# Nanobody substitutions against a cyanobacterial HigB toxin

The target is a HigB family toxin from a type II toxin-antitoxin system of Cyanophyceae, and the sequence used may represent only one domain. Its binding site spans strands, adjoining loops and a C-terminal helix. All structures and outcomes here are computed predictions, untested by experiment.

Target sequence: MHLISICNLREDAAKYPDLKKEIEDWHITVKKAEWQNLEDVRKISRDAEAVGNFTVFNIKGNDYPLIVGINYETKEVHYKYLLTYAEYNK

Starting nanobody: QVQLQESGGGLVMTGGSLRLSCAVSGRLFFLYDIAWFRQAPGKEREFVSGMRVRDGTTYSADSVKDRFTISRDKTKNTVYLQMNSLKPEDTAVYYCAAKLFVPESPIDDPSGMHYWGQGTQVTVSS

Predicted complex (target, then binder):
Amino acid sequence: MHLISICNLREDAAKYPDLKKEIEDWHITVKKAEWQNLEDVRKISRDAEAVGNFTVFNIKGNDYPLIVGINYETKEVHYKYLLTYAEYNK
Amino acid sequence: QVQLQESGGGLVMTGGSLRLSCAVSGRLFFLYDIAWFRQAPGKEREFVSGMRVRDGTTYSADSVKDRFTISRDKTKNTVYLQMNSLKPEDTAVYYCAAKLFVPESPIDDPSGMHYWGQGTQVTVSS
């Protein structure tokens, strides 16, 4: 799969020093993946959820929800949002 | 998967108050915008009030903004609609709905909602 907006994801993740490795590992997973549907995604990322046209990945457990759009036909993953549970609890 | 359960509906006199609850099941409650819609018989479903759970920002329709207050309890994963100064025109089935927090989908558009509750009846008598 080809990750679109990786520069924006890296910029957003840079706020959290403990997140850099997990984001780069996730990017490697996406680059190697040949996902055709959500079932294929969940074989690698068991906790992945579809919500409307989005897919939510859970980075470092539930600490950093990562929201993407997946086009299975073009094999593209579009980064949308990186959230944090810590901001919710403040 | 998110499941929504409304409660707190009922019969109340004009000028009375009710508090509706929307219990949200599932992980990551903070990912969602939660909104209340209502539908009177023979009318289209209309936006009442909504909240971005992540930061607590609230939105209300002009017709209710002075009478209805939306709030949350983060420990119970619950959104509340406090309805004061109720009028017969407020009689409807009230639905809570949820969508993923993204800017492409406004909180007041029912077609953008990903999950719906079953509804709770509110009846305001004269």
């Amino acid at each position: 799969m080809h990750l679109i907006s990786i520069c924006n994801l890296r910029e957003d993740a840079a706020k959290y020093p403990d997140l850099k490795k997990e984001i780069e590992d996730w990017h490697i997973t996406v680059k190697k993946a040949e996902w055709q549907n959500l079932e294929d995604v969940r074989k690698i990322s068991r906790d992945a959820e579809a919500v409307g046209n989005f897919t939510v990945f859970n980075i470092k457990g539930n600490d950093y929800p990562l929201i993407v759009g997946i086009n299975y036909e073009t094999k593209e993953v579009h980064y949308k949002y990186l959230l944090t549970y810590a901001e919710y609890n403040k | 998967q998110v499941q929504l359960q409304e409660s707190g509906g009922g019969l109340v006199m004009t000028g009375g108050s009710l508090r509706l609850s929307c219990a949200v099941s599932g992980r990551l409650f903070f990912l969602y915008d939660i909104a209340w819609f209502r539908q009177a018989p023979g009318k289209e479903r209309e936006f009442v009030s909504g909240m971005r759970v992540r930061d607590g920002t609230t939105y209300s329709a002009d017709s209710v903004k002075d009478r209805f207050t939306i709030s949350r309890d983060k420990t119970k994963n619950t959104v509340y609609l406090q309805m004061n100064s109720l009028k017969p025109e407020d009689t409807a089935v009230y639905y809570c709905a949820a969508k993923l927090f993204v800017p492409e989908s406004p909180i007041d558009d029912p077609s953008g909602m990903h999950y719906w509750g079953q509804g709770t009846q509110v009846t305001v008598s004269s």

Numbering is sequential along each chain and follows no antibody scheme. Every substitution is in the binder. Each mutant is made from the incumbent, the best design so far, and its substitutions are dropped unless it replaces that design.

## 1. p.Pro103Ser

Pro103 in CDR3 rests against target Tyr81. With serine, predicted binding is essentially unchanged. Ser103 only grazes target Phe54, while binder Arg27 picks up target Asn62 and Tyr85, so the proline contact appears dispensable.

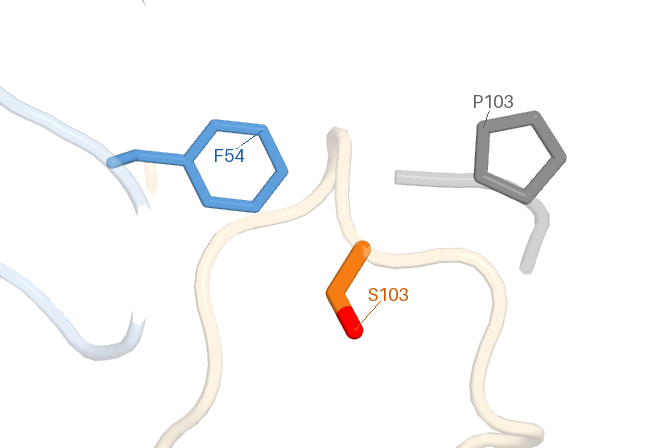
p.Pro103Ser near target Phe54, with the old binder laid onto the new pose (old side chain gray, new orange, target residues blue). Throughout, dashed lines are the polar contacts of just the one model drawn; a bond that most other predictions lack is treated as absent in the text.

## 2. p.Phe30Trp

Phe30 in CDR1 lies against target Pro65, Thr84, Tyr85 and Tyr88. The substitution brings neither a predicted gain nor a loss. Tryptophan adds target Leu83, but framework Lys74 loses its hydrogen bond to the target Tyr88 backbone, possibly offsetting the extra packing.

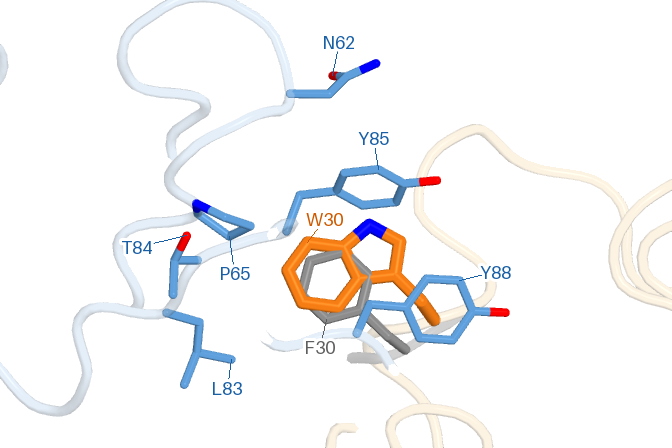
p.Phe30Trp with target Pro65, Leu83, Tyr85 and Tyr88.

## 3. p.Phe30Gln + p.Arg54Met + p.Leu100Met + p.Phe101Met

Besides Phe30, this mutant replaces Arg54, which touches target Leu83; Leu100, which sits on the hydrophobic strand residues Val51, Phe54, Val56 and Ile67; and Phe101, which skims Ile67 and Tyr81. Predicted binding holds level. Gln30 and Met54 both meet target Tyr85 and Tyr88, Met100 keeps the strand contacts except Val56, and Met101 has no lasting partner. A new salt bridge from binder Arg27 to target Glu49 may compensate for lost packing.

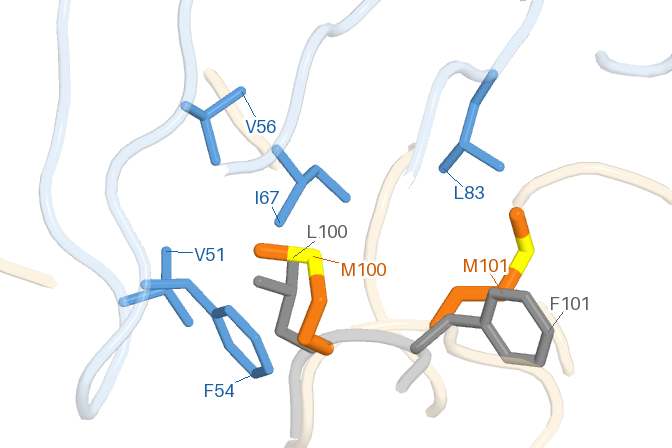
p.Leu100Met and p.Phe101Met with target Val51, Phe54, Val56, Ile67 and Leu83.

## 4. p.Leu100Pro

Leu100 covers the target's hydrophobic strand patch. Proline is predicted to destabilize the complex, and no reliable binding mode emerges. Its short ring probably cannot cover the patch and may distort the CDR3 backbone.

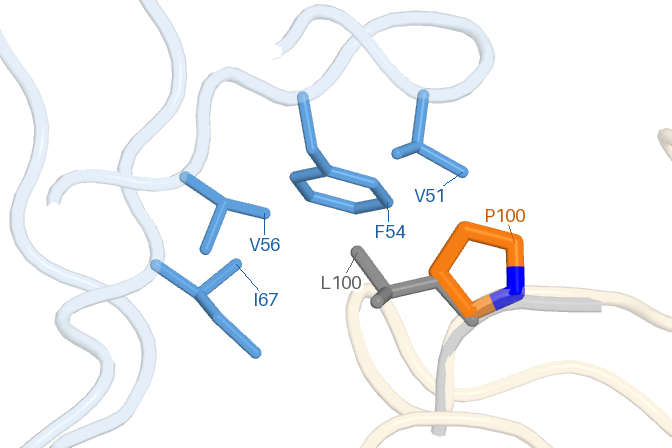
p.Leu100Pro, laid onto the earlier design's pose, with target Val51, Phe54, Val56 and Ile67.

## 5. p.Leu100Met + p.Val102Trp + p.Tyr115Met

Alongside Leu100, Val102 contacts target Phe54 and Tyr81, while Tyr115 brushes Ala50 and Val51. The result is a predicted loss, with the binder's placement uncertain. Since mutant 3 tolerates Met100, the bulky Trp102 is a plausible cause, though it is not tested alone.

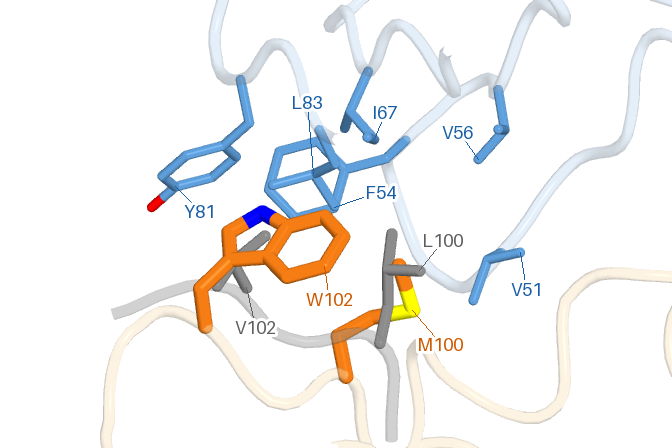
p.Val102Trp and p.Leu100Met with target Val51, Phe54, Ile67 and Tyr81.

## 6. p.Leu28Tyr + p.Tyr32Arg + p.Val102Tyr

Leu28 touches target Asn62, Tyr32 lightly meets Glu49 and Val51, and Val102 lies on Phe54 and Tyr81. Predicted binding is much weaker. Without a dependable pose, the cause is unresolved, although added polar groups may suit the hydrophobic surface poorly.

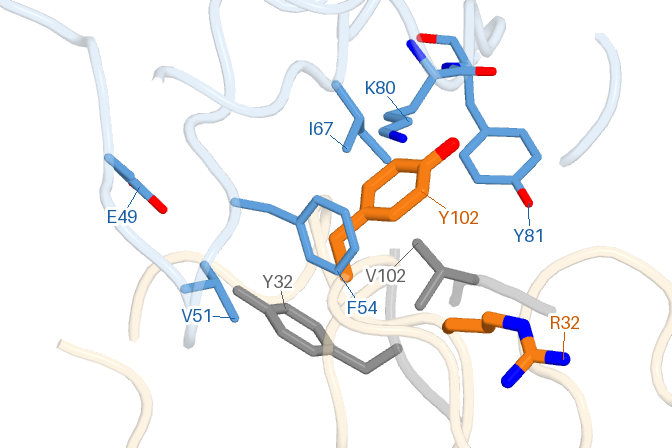
p.Val102Tyr and p.Tyr32Arg, laid onto the earlier design's pose, with target Glu49, Val51, Phe54 and Tyr81.

## 7. p.Val102Met

Here only Val102, the neighbor of target Phe54 and Tyr81, changes. Predicted stability stays about the same. Methionine retains both aromatic partners, suggesting that a flexible nonpolar chain does the same job.

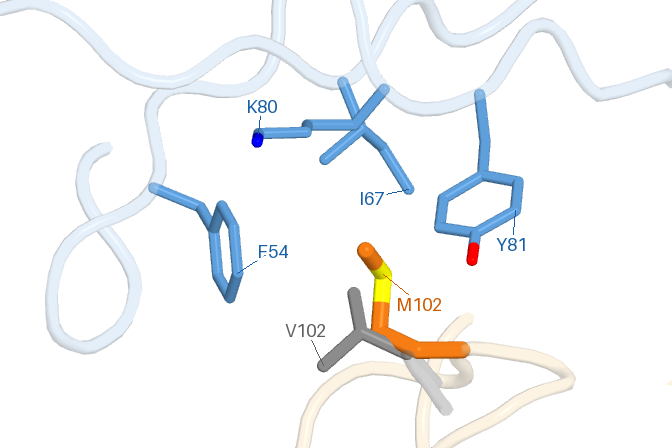
p.Val102Met with target Phe54, Ile67, Lys80 and Tyr81.

## 8. p.Leu100Trp

Tryptophan replaces the leucine lying on target Val51, Phe54, Val56 and Ile67. A predicted loss follows, and the complex cannot be modelled with confidence. The rigid indole is probably too large for this spot, so hydrophobicity alone seems insufficient.

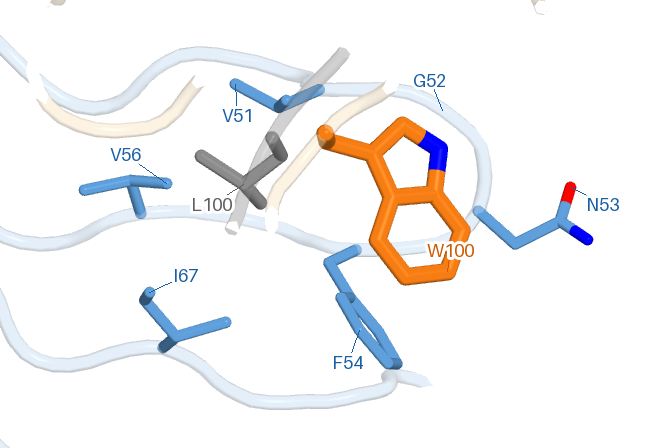
p.Leu100Trp with target Val51, Phe54, Val56 and Ile67.

## 9. p.Tyr32Met + p.Val53Met + p.Val102Phe + p.His114Asn

Tyr32 grazes target Glu49 and Val51, Val53 meets Tyr88, Val102 meets Phe54 and Tyr81, and His114 rests on Val51 and Gly52. Predicted binding barely moves. Met32 engages target Val51 and Phe102 adds Ile67, whereas Met53 and Asn114 loosen their contacts. These effects may cancel, and position 102 evidently can accept a ring.

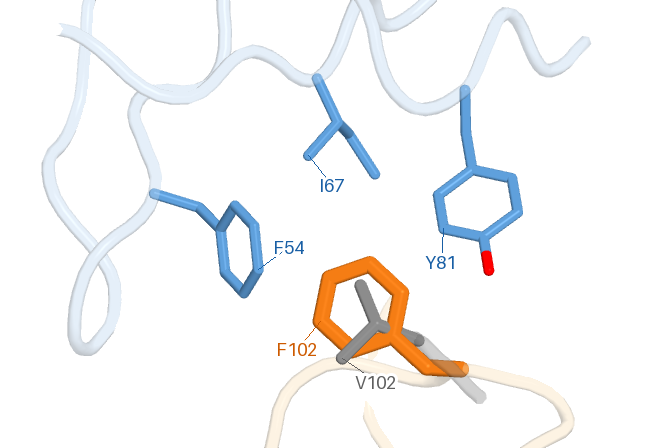
p.Val102Phe with target Phe54, Ile67 and Tyr81.

## 10. p.Arg54Leu + p.Leu100Met + p.Pro103Ser + p.Tyr115Met

Arg54 contacts target Leu83, Leu100 the strand patch and Pro103 Tyr81, while Tyr115 skims Ala50 and Val51. The combination is predicted to stabilize the complex and becomes the incumbent.

Met100 lies on target Val51, Phe54 and Ile67, and Ser103 on Phe54. Leu54 and Met115 just reach target Tyr88 and Val51, respectively. In CDR1, Arg27 forms a salt bridge with target Glu49, and Leu28 moves from Asn62 to Glu49 and Val56. Better seating of both loops may explain the gain, but no single substitution can be credited, and Ser103 alone is neutral.

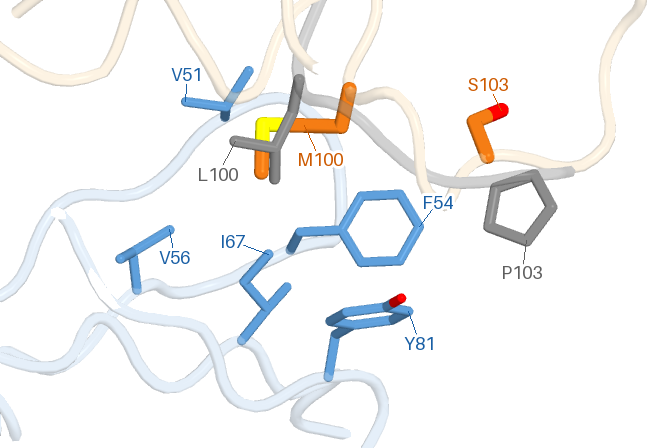
p.Leu100Met and p.Pro103Ser with target Val51, Phe54, Val56, Ile67 and Tyr81.

## 11. p.Leu31Met

In the incumbent, Leu31 touches target Val56, Ile67 and Leu83. Methionine leaves predicted binding much as it is. It keeps those partners and adds Pro65, so either nonpolar chain seems adequate.

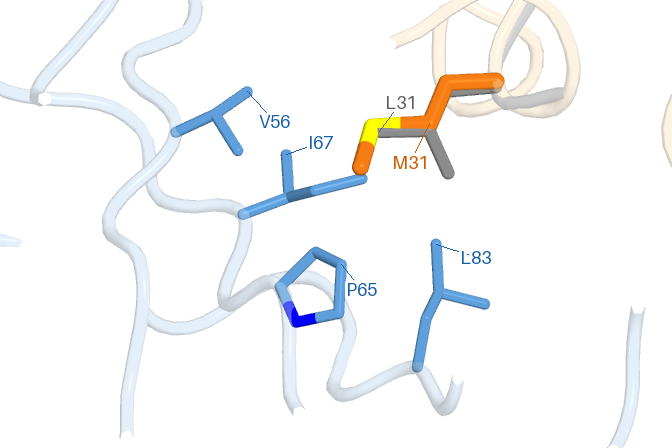
p.Leu31Met with target Val56, Pro65, Ile67 and Leu83.

## 12. p.Arg27Tyr + p.Tyr32Gln + p.Val102Ile + p.Ser103Gly

Arg27 pairs with target Glu49 and hydrogen-bonds to Asn58 and Tyr85. Tyr32 touches target Val51, Val102 spans Phe54, Ile67 and Tyr81, and Ser103 meets Phe54. The predicted loss is large, and no trustworthy pose remains. Disrupting the Arg27 polar network or loosening CDR3 with glycine could each contribute.

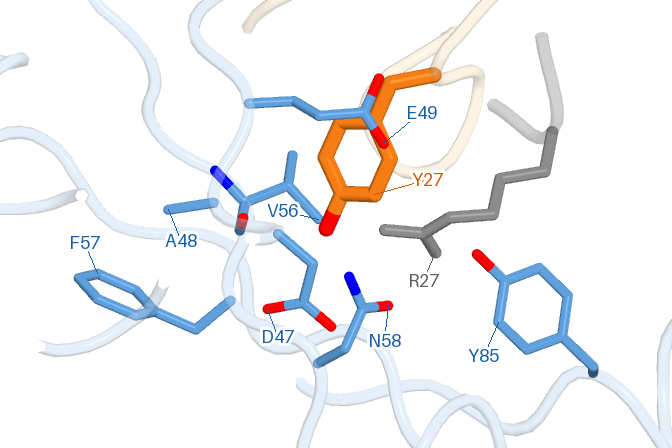
p.Arg27Tyr, laid onto the earlier design's pose, with target Glu49, Asn58 and Tyr85.

## 13. p.Phe30Tyr + p.Met100Phe + p.Ser103Met

Phe30 now contacts target Leu83, Tyr85 and Tyr88, Met100 covers Val51, Phe54 and Ile67, and Ser103 adjoins Phe54. This mutant is predicted to destabilize the complex strongly. Tyr30 trades target Leu83 for Pro65, Phe100 keeps the same partners, and Met103 scarcely reaches Phe54. Binder His114 loses target Val51, Gly52 and Phe54. A ring at position 100 may crowd it out, consistent with mutant 8, although the substitutions are not separated.

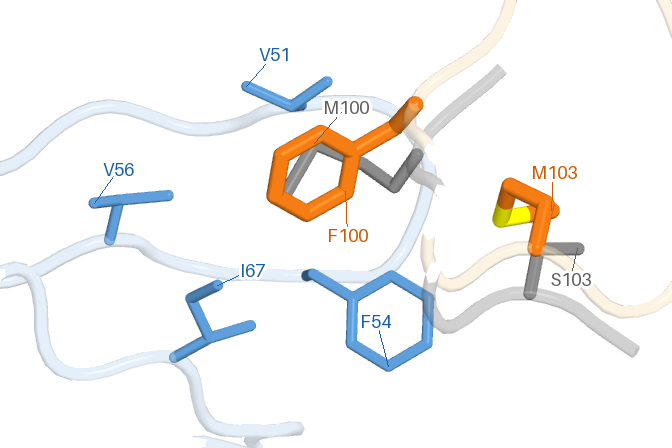
p.Met100Phe and p.Ser103Met with target Val51, Phe54, Val56 and Ile67.

## 14. p.Phe29Leu + p.Phe30Trp + p.Val53Ile + p.Val102Ala

Phe29 grazes target Tyr88, which Phe30 and Val53 both contact, and Val102 spans Phe54, Ile67 and Tyr81. Predicted binding is far weaker. Leu29 makes no persistent contact, Trp30 adds target Pro65 and Thr84, Ile53 keeps Tyr88, and Ala102 loses Ile67. Binder Ser103 and His114 leave target Phe54, and Arg72 hydrogen-bonds to target Tyr88 as Lys74 loses its bond. Because Trp30 is neutral in mutant 2, thinner CDR3 packing is a possible explanation.

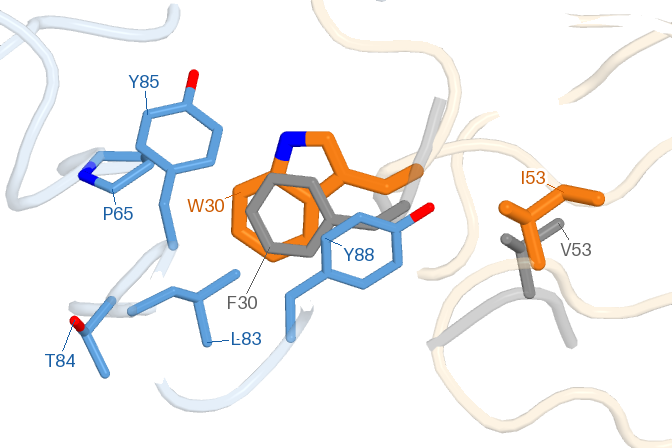
p.Phe30Trp and p.Val53Ile with target Pro65, Leu83, Thr84, Tyr85 and Tyr88.

## 15. p.Ile34Val

Ile34 in CDR1 has no consistent target partner. The prediction shows no appreciable change. Valine also stays off the interface, which likely makes the missing carbon unimportant.

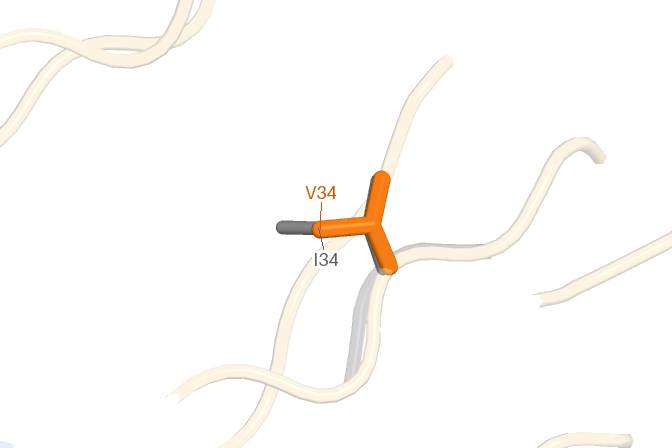
p.Ile34Val, with no target residue close enough to be drawn.

## 16. p.Arg27His + p.Phe30Ala + p.Leu31Met

Arg27 bonds to target Glu49, Asn58 and Tyr85, Phe30 lies on Leu83, Tyr85 and Tyr88, and Leu31 touches Val56, Ile67 and Leu83. The mutant gives a predicted gain and takes over as incumbent.

His27 hydrogen-bonds to target Glu49 and Asn58, touches Asn62, and bonds through its backbone to Tyr85. Ala30 retains only target Tyr88, and Met31 keeps Ile67 and Leu83. Binder Leu54 reaches target Tyr81, Val102 shifts from Tyr81 to Lys80, and Phe101 leaves Ile67 and Leu83. Met31 alone is neutral, so the smaller residues at 27 and 30 may help CDR1 settle, though neither is isolated.

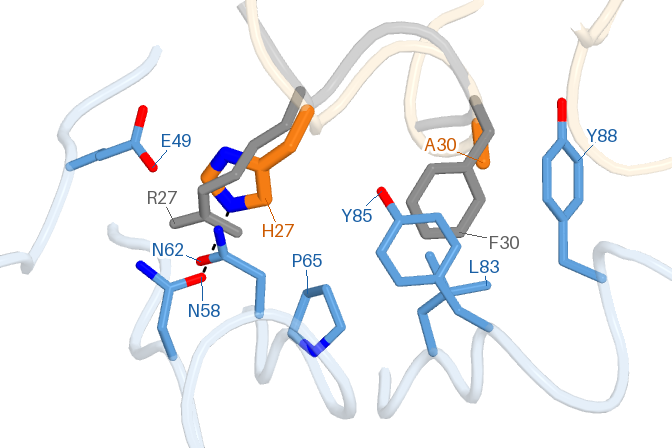
p.Arg27His and p.Phe30Ala with target Glu49, Asn58, Asn62, Tyr85 and Tyr88.

## 17. p.Tyr32Leu

Tyr32 now makes only glancing contact with target Val51. With leucine, predicted binding is stronger, and the substitution is kept. Leu32 has no stable target partner, and binder His27 loses its contacts with target Glu49, Asn58 and Asn62. The contacts do not explain the gain.

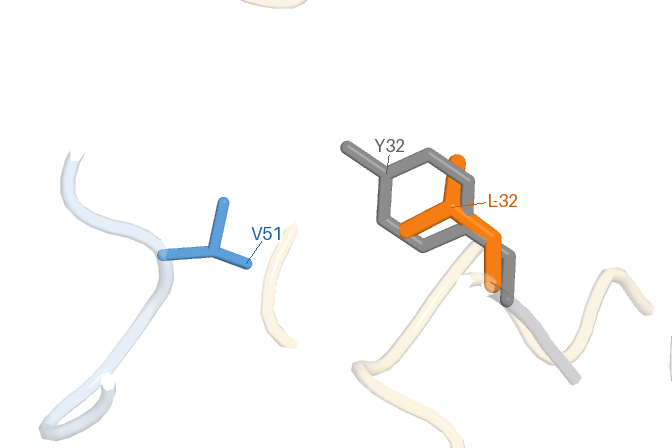
p.Tyr32Leu with target Val51.

## The resulting design

Mutant 17 is the best design overall, with a large predicted gain over the start and a confidently modelled interface. It carries p.Arg27His + p.Phe30Ala + p.Leu31Met + p.Tyr32Leu + p.Arg54Leu + p.Leu100Met + p.Pro103Ser + p.Tyr115Met.

Final nanobody: QVQLQESGGGLVMTGGSLRLSCAVSGHLFAMLDIAWFRQAPGKEREFVSGMRVLDGTTYSADSVKDRFTISRDKTKNTVYLQMNSLKPEDTAVYYCAAKMFVSESPIDDPSGMHMWGQGTQVTVSS

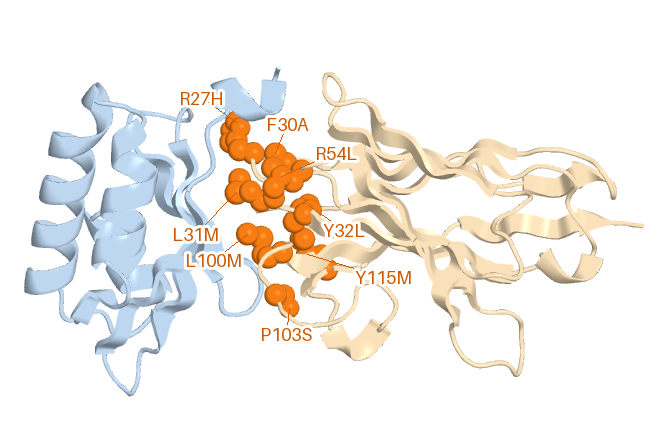
The final complex, with the target pale blue, the binder pale orange and side chains that differ from the start as orange spheres.

## What the predictions favor

The predictions favor medium-sized nonpolar side chains on the target's strand patch of Val51, Phe54, Val56 and Ile67. Binder position 100 takes leucine or methionine, 102 takes valine and tolerates methionine or phenylalanine, and Leu28 and Met31 extend the cover from CDR1. Ser103 and His114 adjoin target Phe54, while Phe101 and Leu54 meet target Tyr81.

At the target helix, the favored design uses hydrogen bonds from the His27 backbone to Tyr85 and from Lys74 to the Tyr88 backbone. Alanine suffices at binder position 30, a salt bridge at 27 is unnecessary, and leucine outperforms tyrosine at 32.

The clearest things to avoid are proline and tryptophan at binder position 100, each a predicted loss on its own. Phenylalanine at 100, tyrosine at 27, and tryptophan, tyrosine or alanine at 102 also warrant caution, although they appear only in combinations with weaker predicted binding.